The target is an ankyrin repeat domain-containing protein from Enterobacteriaceae, possibly just one domain of it: MSNIIMLSESNNDNGELVYVDNNLLTKFIEDFENKSIDENNYPKYYEALMNTVYEKPSLDHFGNIDNDFNAISILTSDAFYRVDMNAFKTGETDEYGDHIYSYDFSLQKNSIFNKDYLFDDEKVIQDFILENLEEKNNDELRDFLENNPEALHYTQSSKIADFLLDSGVNPEVNNYRMCNALEERLFNCNNQPKNNFMGEDMLIMKKLIDHGVDYQRVLNVLPDNVKSYAIQNEQENILSKIESENNEPKRKPRI

The starting design is a 64-residue minibinder: SEQEQLFRFFYEKDKEGKKSSKEQLDNLDEDDEEKREKLIKELIILTQYILYYANMIKILEEER

Folding the sequences together gives this model.
Amino acid sequence: MSNIIMLSESNNDNGELVYVDNNLLTKFIEDFENKSIDENNYPKYYEALMNTVYEKPSLDHFGNIDNDFNAISILTSDAFYRVDMNAFKTGETDEYGDHIYSYDFSLQKNSIFNKDYLFDDEKVIQDFILENLEEKNNDELRDFLENNPEALHYTQSSKIADFLLDSGVNPEVNNYRMCNALEERLFNCNNQPKNNFMGEDMLIMKKLIDHGVDYQRVLNVLPDNVKSYAIQNEQENILSKIESENNEPKRKPRI
Amino acid sequence: SEQEQLFRFFYEKDKEGKKSSKEQLDNLDEDDEEKREKLIKELIILTQYILYYANMIKILEEER
Repeated sequence: MSNIIMLSESNNDNGELVYVDNNLLTKFIEDFENKSIDENNYPKYYEALMNTVYEKPSLDHFGNIDNDFNAISILTSDAFYRVDMNAFKTGETDEYGDHIYSYDFSLQKNSIFNKDYLFDDEKVIQDFILENLEEKNNDELRDFLENNPEALHYTQSSKIADFLLDSGVNPEVNNYRMCNALEERLFNCNNQPKNNFMGEDMLIMKKLIDHGVDYQRVLNVLPDNVKSYAIQNEQENILSKIESENNEPKRKPRI
Repeated sequence: SEQEQLFRFFYEKDKEGKKSSKEQLDNLDEDDEEKREKLIKELIILTQYILYYANMIKILEEER
């Protein structure tokens, strides 16, 4: 069970990573699955989740959490759970003078790492590129590339990667994760920290290196075959630069 | 470890991405609902990645 969750502001997702007791987390997920989260138990859950952290993760601080507009985000091995709560004062008070609140809840459960909304279907991209390779319509290709800047990050075909790179697509352009095409591919090759790369992905990584992608930030964690290729490529580039400097006319002293 | 370096690298990149998407959302014109929906989805996905790497890093720290 993943015991680090996020408690955040619902409107901007600023928040804190908190370490949570397994029993409390399990109970919250059970009530979520049963659709039992409401204004009667959510504040108690939120407060209890905040109070079970005796040793916060030191990874980061996201700022203050708004008690009236908050969210709970939980990633398990199978699903992402998100609860958004907005509490609004009604202007009425109870018999003790305490404000009465109206609540708006959004309960979302998604498969983990769902990317369908962020990137065009890979099949659509592959079909478009293959179609345009045969028809040689440069204007349609340019428009396609302008509308799909991350196609190089996500293609599963080395043929399409070659086409994109030969057409001048810059492998250093960052996606929404601030990753270049090599870095995002490294993440996606096994979706998890498993080193389960397909041969096509290794070919694409080598092609990205050939086209000058910055691999230095991830060099130590590249697959061995790709790491060896990157080191060899760097050595060849150094040697080529030395040869070019040696072949240029040198200034000689004039006597 | 090399695996911990990878997790920390992506953890930091996803935090950068979240900050960037949030800035874009804050500056977005009210009329561009398609981009607003895309940015909100980016923020939610980035939260998933941040949570994943935070938990993986914590597991590795506890195994030391």

The site combines target strands bearing Ile4, Met6, Leu17, Leu75 and Phe80, loops bearing Phe113 and Tyr176 to Cys179, and a helical stretch with Glu183 and Phe187. The binder meets it with two helices. Every structure and binding effect described here is a computational prediction, not a measurement. Each mutant is made from, and compared with, the best design so far, called the incumbent.

What happens with N55E, which puts an acid in place of an amide late in the binder's second helix?

Result: The mutant is expected to be a weaker binder. Asn55 lies against the target's Ser2 and Ile4 and hydrogen-bonds to the backbone of Asn3 and Ile4. Glu55 finds no lasting partner, and the binder shifts. Longer and unable to donate a hydrogen bond, glutamate probably fits this backbone poorly.

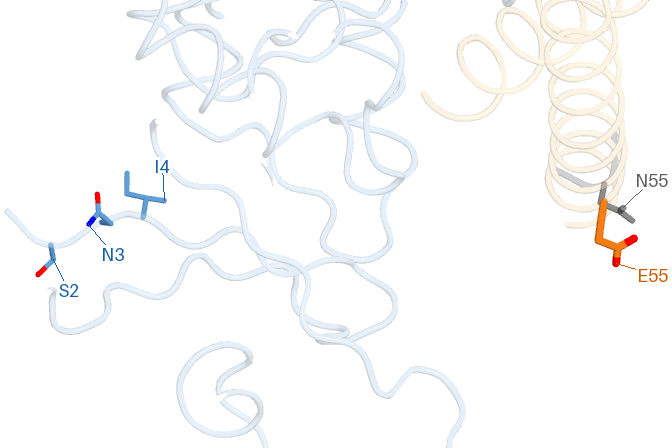
N55E beside target Ser2, Asn3 and Ile4, with the old side chain gray, the new one orange and target residues blue. Here and below, any dashes link polar atoms that lie close in one sampled model; the discussion ignores those that don't recur across predictions.

How does E42F fare, bringing an aromatic ring to the same helix?

Result: It comes out far behind in the prediction. Glu42 rests against the target's Leu118 and Tyr176, whereas the mutant cannot be placed reliably on the target. Those neighbors look inviting for a ring, but it may be too bulky here.

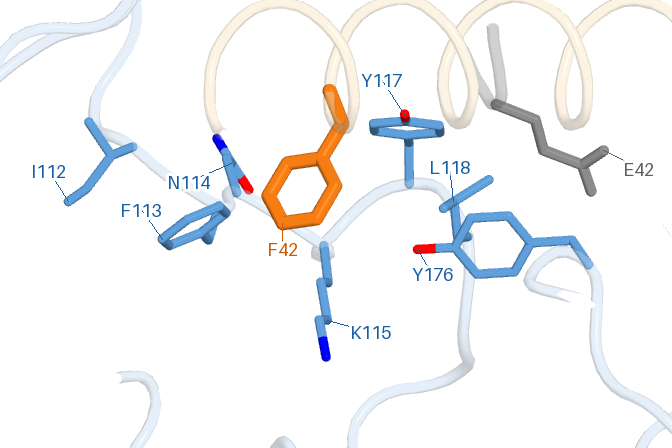
E42F overlaid on the earlier pose, near target Phe113, Tyr117, Leu118 and Tyr176.

Does K13R, trading one positive side chain for another in the first helix, matter?

Result: This mutant is expected to be a stronger binder and becomes the incumbent. Like lysine, Arg13 hydrogen-bonds to the backbone of target Met178, touches Cys179 and sits near the like charge of Arg217. It gives up lysine's packing against Met178, so the contacts do not explain the gain.

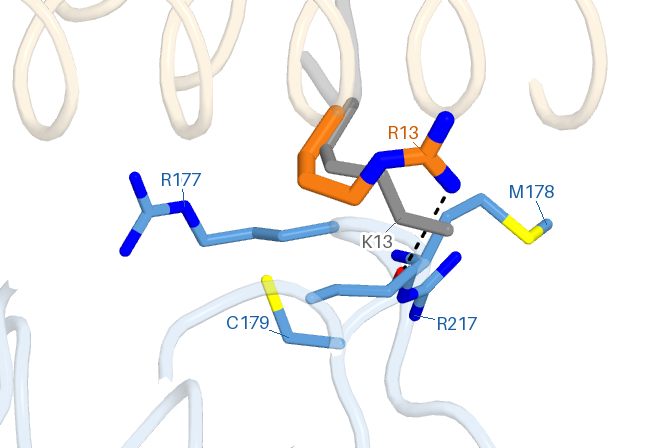
K13R with target Arg177, Met178, Cys179 and Arg217.

What about Y53F, which removes a hydroxyl in the second helix?

Result: It comes out ahead in the prediction, and the incumbent now carries both K13R and Y53F. Tyr53 leans on target Phe187 and hydrogen-bonds to Asn191; Phe53 keeps only the packing. The ring appears to be the useful part, and the hydrogen bond may not repay the cost of taking the hydroxyl out of water.

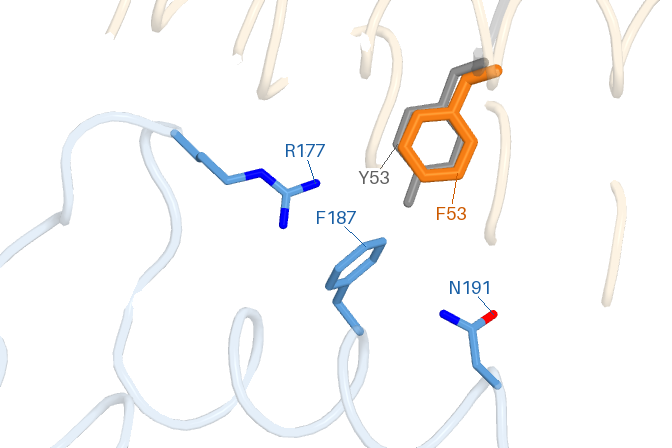
Y53F with target Arg177, Phe187 and Asn191.

What does F9M do, exchanging a ring in the first helix for a flexible chain?

Result: A much weaker binder is expected. Phe9 spans the target's Glu183, Arg217 and Val218, while Met9 reaches only Arg217. The binder shifts, and although its Phe10 picks up Val218, its Leu6 leaves Leu186 and Asn190. The broad ring seems to help seat this helix.

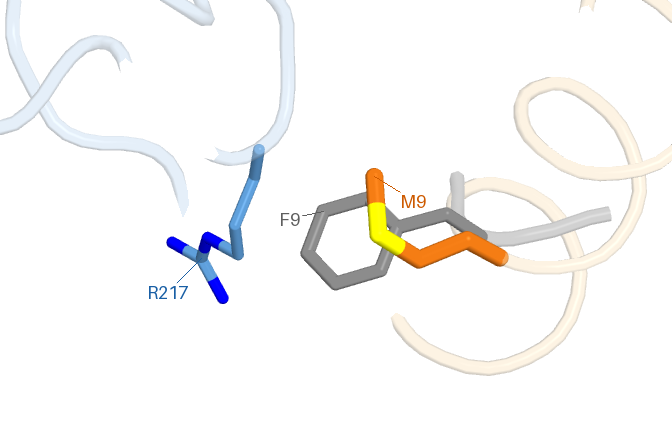
F9M near target Arg217, with the old binder overlaid on the new pose.

And R13Q, which makes binder position 13 neutral?

Result: The prediction puts it behind. In the incumbent, Arg13 touches target Cys179 near Arg217 but no longer bonds to the Met178 backbone. Gln13 keeps Cys179, restores that bond and removes the like charge. Elsewhere, however, binder Tyr11 and Lys15 lose their polar links to target Asp60, which may outweigh the local improvement.

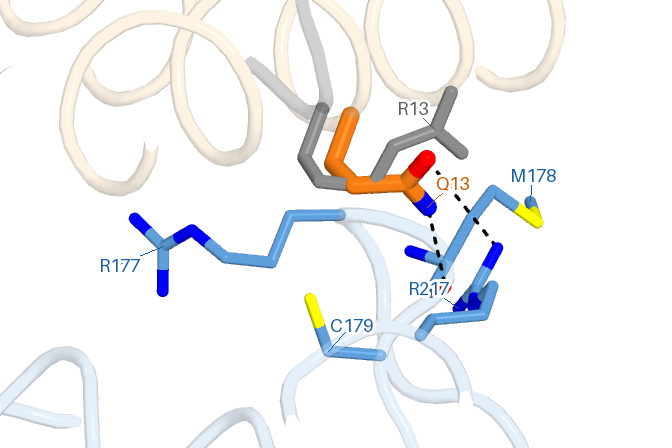
R13Q with target Met178, Cys179 and Arg217.

How does the model judge I45W, a much larger side chain in the second helix?

Result: The mutant is expected to bind more weakly. Ile45 touches only target Tyr176. Trp45 hydrogen-bonds to that residue and also spreads over Phe113, Asn114, Lys115, Tyr117 and Leu118. The longer contact list does not account for the outcome, though the bulky ring might strain these loops.

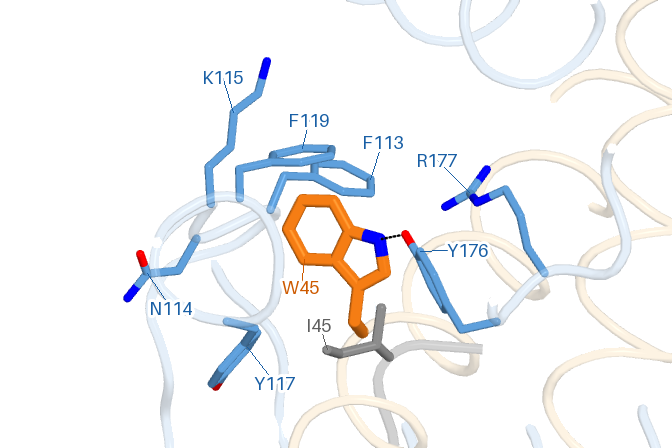
I45W among target Phe113, Asn114, Lys115, Tyr117 and Tyr176.

What follows from F9L, a branched hydrophobic side chain at binder position 9?

Result: It falls far behind in the prediction. Like methionine, leucine keeps target Arg217 but loses Glu183 and Val218, and binder Lys15 and Ile50 also part from target Phe62. Together, these mutants suggest that hydrophobicity is not enough without phenylalanine's flat, wide shape.

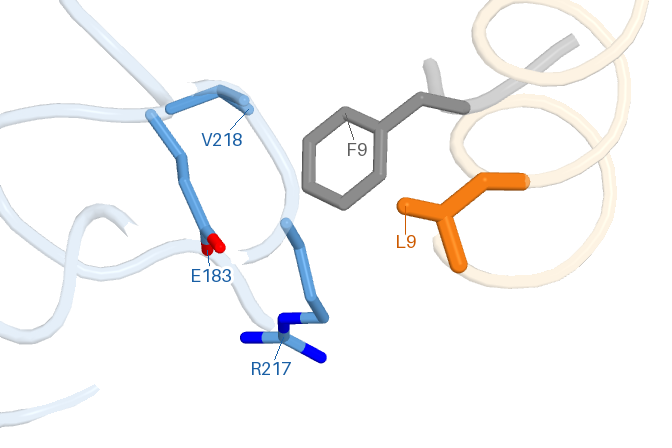
F9L with target Glu183, Arg217 and Val218.

Does I50L, which only moves a branch point in the second helix, make a difference?

Result: It is expected to be a weaker binder. Ile50 nestles against the target's Met6, Leu17 and Phe62, whereas Leu50 merely grazes Met6 and Leu17. Binder Asn55 also loses its bond to the backbone of target Ile4. This hydrophobic patch apparently distinguishes shapes of the same size.

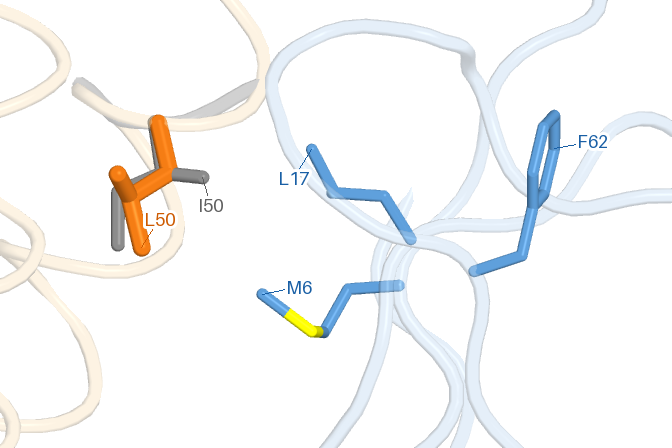
I50L with target Met6, Leu17 and Phe62.

What is the effect of S20P, in the first helix?

Result: This mutant comes out far behind in the prediction. Ser20 only brushes target Met178, yet with proline no dependable arrangement of the complex emerges. Proline lacks the backbone NH that a helix uses for hydrogen bonding, so the likely problem is the binder's own fold.

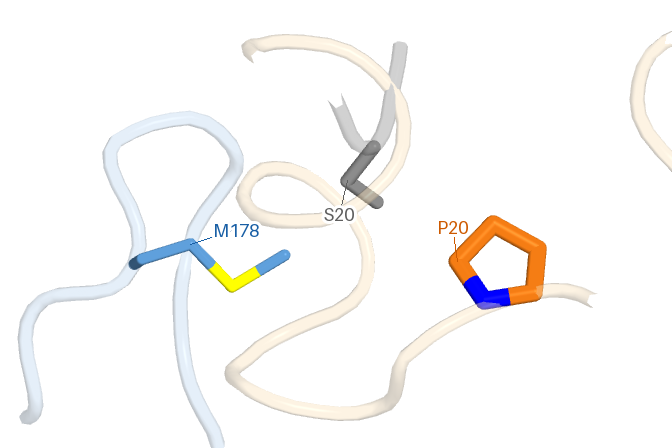
S20P overlaid on the earlier pose, near target Met178.

How does Q48I do, turning a polar residue of the second helix hydrophobic?

Result: It is expected to be a far weaker binder. Gln48 lies against the target's Leu75, Phe80 and Phe113 and hydrogen-bonds to the Phe113 backbone. With isoleucine, the binder's placement becomes uncertain. Even among hydrophobic neighbors, that backbone probably needs a polar partner with glutamine's reach.

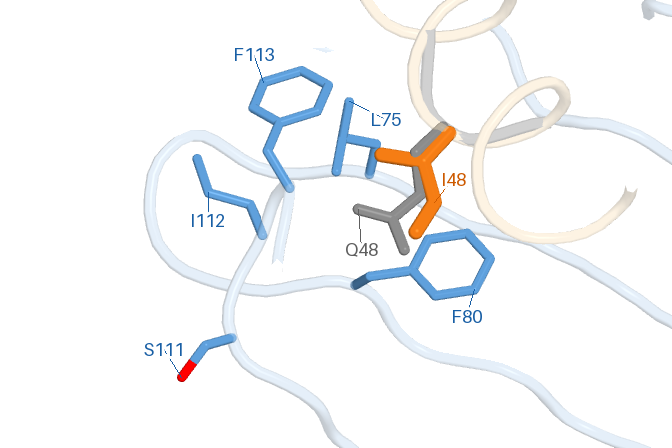
Q48I overlaid on the earlier pose, with target Leu75, Phe80 and Phe113.

What of F10H, a smaller, polar ring in the first helix?

Result: The prediction leaves it far behind. Phe10 sits against target Cys179, Glu183 and Phe187, but the histidine mutant yields no trustworthy pose. Histidine probably offers too little nonpolar surface for this partly hydrophobic spot.

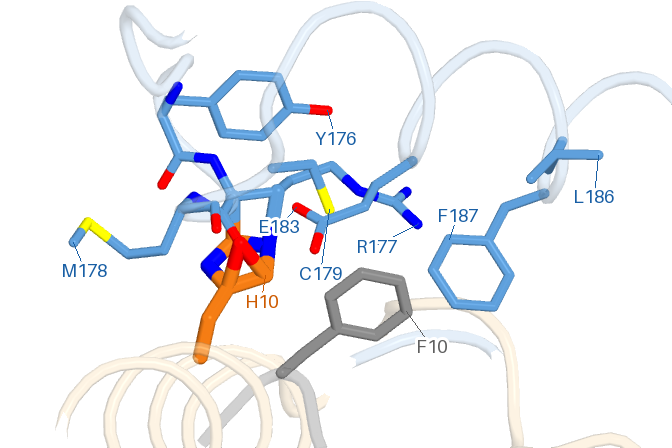
F10H with target Cys179, Glu183, Leu186 and Phe187.

Where does A54K land, with a long, charged side chain in the second helix?

Result: Weaker binding is expected. Ala54 fits against target Ile4, while Lys54 holds no consistent contact. The binder moves, and its Tyr11 and Lys15 lose their bonds to target Asp60. A small residue presumably lets the helix lie close to the strand.

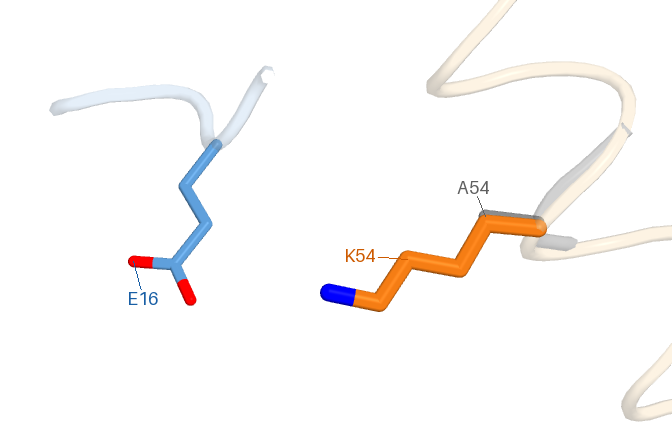
A54K near target Glu16, with the old binder overlaid on the new pose.

And Y11K, which adds a positive charge to the first helix?

Result: It comes out far behind in the prediction. Tyr11 both rests on target Leu17 and hydrogen-bonds to Asp60. Lysine could in principle pair with that acid, but it settles on nothing, and binder Lys15 loses its own salt bridge to Asp60. Tyrosine's rigid ring and polar tip seem suited to this mixed surface.

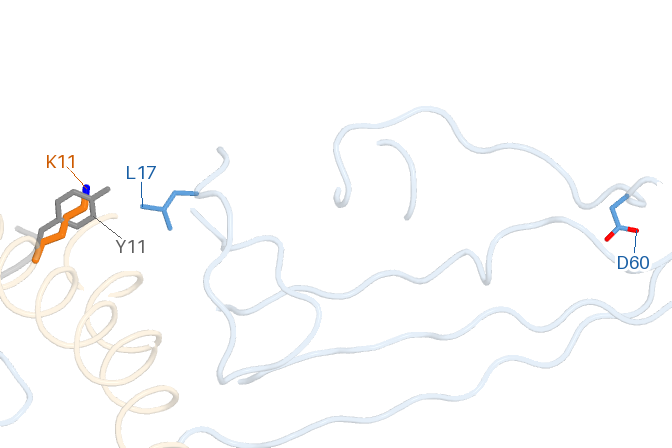
Y11K with target Leu17 and Asp60.

What happens when F10W enlarges the ring at binder position 10?

Result: A weaker binder is expected, though the setback is smaller than with histidine. Trp10 keeps target Cys179 and Phe187 and trades Glu183 for Leu186, while binder Tyr11 and Lys15 lose their bonds to target Asp60. The extra bulk may nudge the helix, leaving phenylalanine the best fit of the rings tried.

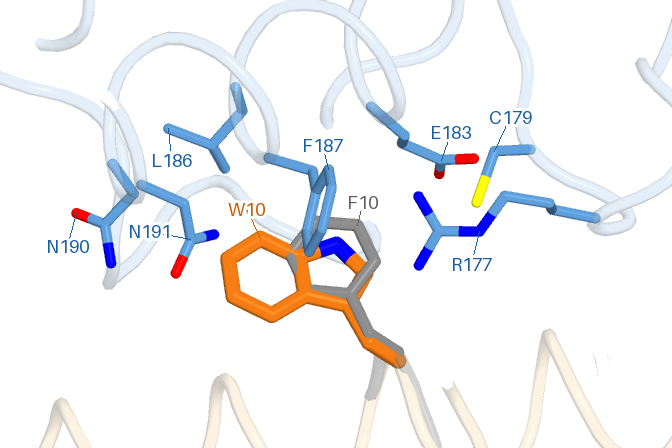
F10W with target Cys179, Glu183, Leu186 and Phe187.

How does Y49K fare, replacing a ring in the second helix with a charged chain?

Result: The mutant lands far behind in the prediction. Tyr49 lies against the target's Phe113, Arg177 and Phe187, and with lysine the model finds no convincing placement. Losing aromatic packing and putting a positive charge beside Arg177 could both contribute.

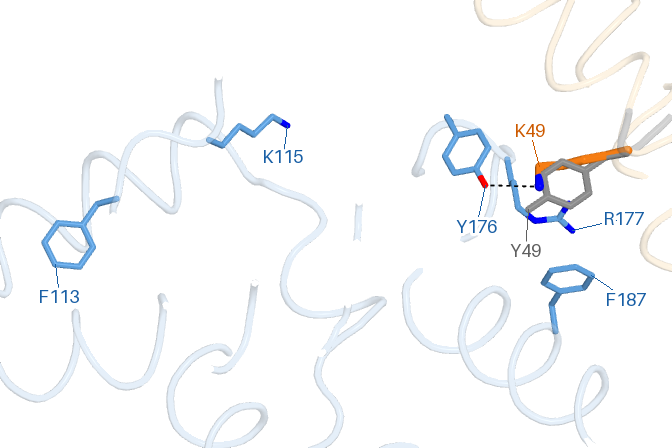
Y49K with target Phe113, Arg177 and Phe187.

The best design overall carries K13R and Y53F. It has a confidently modelled interface and is expected to be a much stronger binder than the start: SEQEQLFRFFYERDKEGKKSSKEQLDNLDEDDEEKREKLIKELIILTQYILYFANMIKILEEER

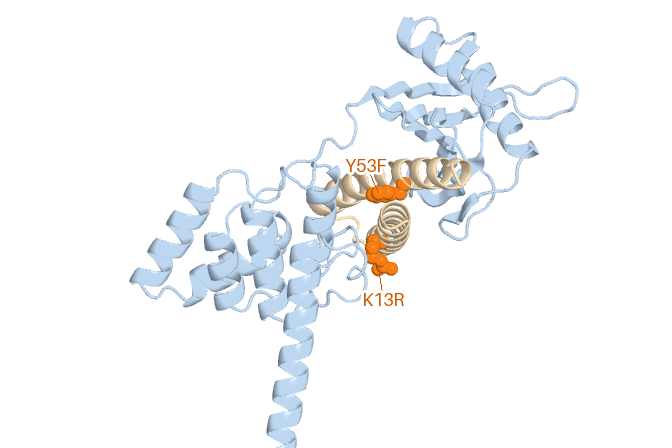
The final complex, with the target pale blue, the binder pale orange and the side chains changed from the start as orange spheres.

What, then, does this target want? On the binder's first helix, the predictions favor phenylalanine at 9 against target Glu183, Arg217 and Val218, phenylalanine at 10 against Cys179 and Phe187, and tyrosine at 11 spanning Leu17 and Asp60. Arginine is preferred at 13 despite the nearby like charge. The links from binder Tyr11 and Lys15 to target Asp60 look worth preserving, since several weaker mutants lose them.

On the second helix, they favor aromatic rings at 49 and 53 against target Phe187, with no hydroxyl at 53, and amides at 48 and 55 that bond to the target's backbone. Isoleucine suits 50, and small alanine suits 54. They disfavor bulky rings at 42 and 45, lysine at 11, 49 or 54, and proline within the first helix. Overall, the predictions favor closely matched shapes and well-placed hydrogen bonds over added bulk or charge.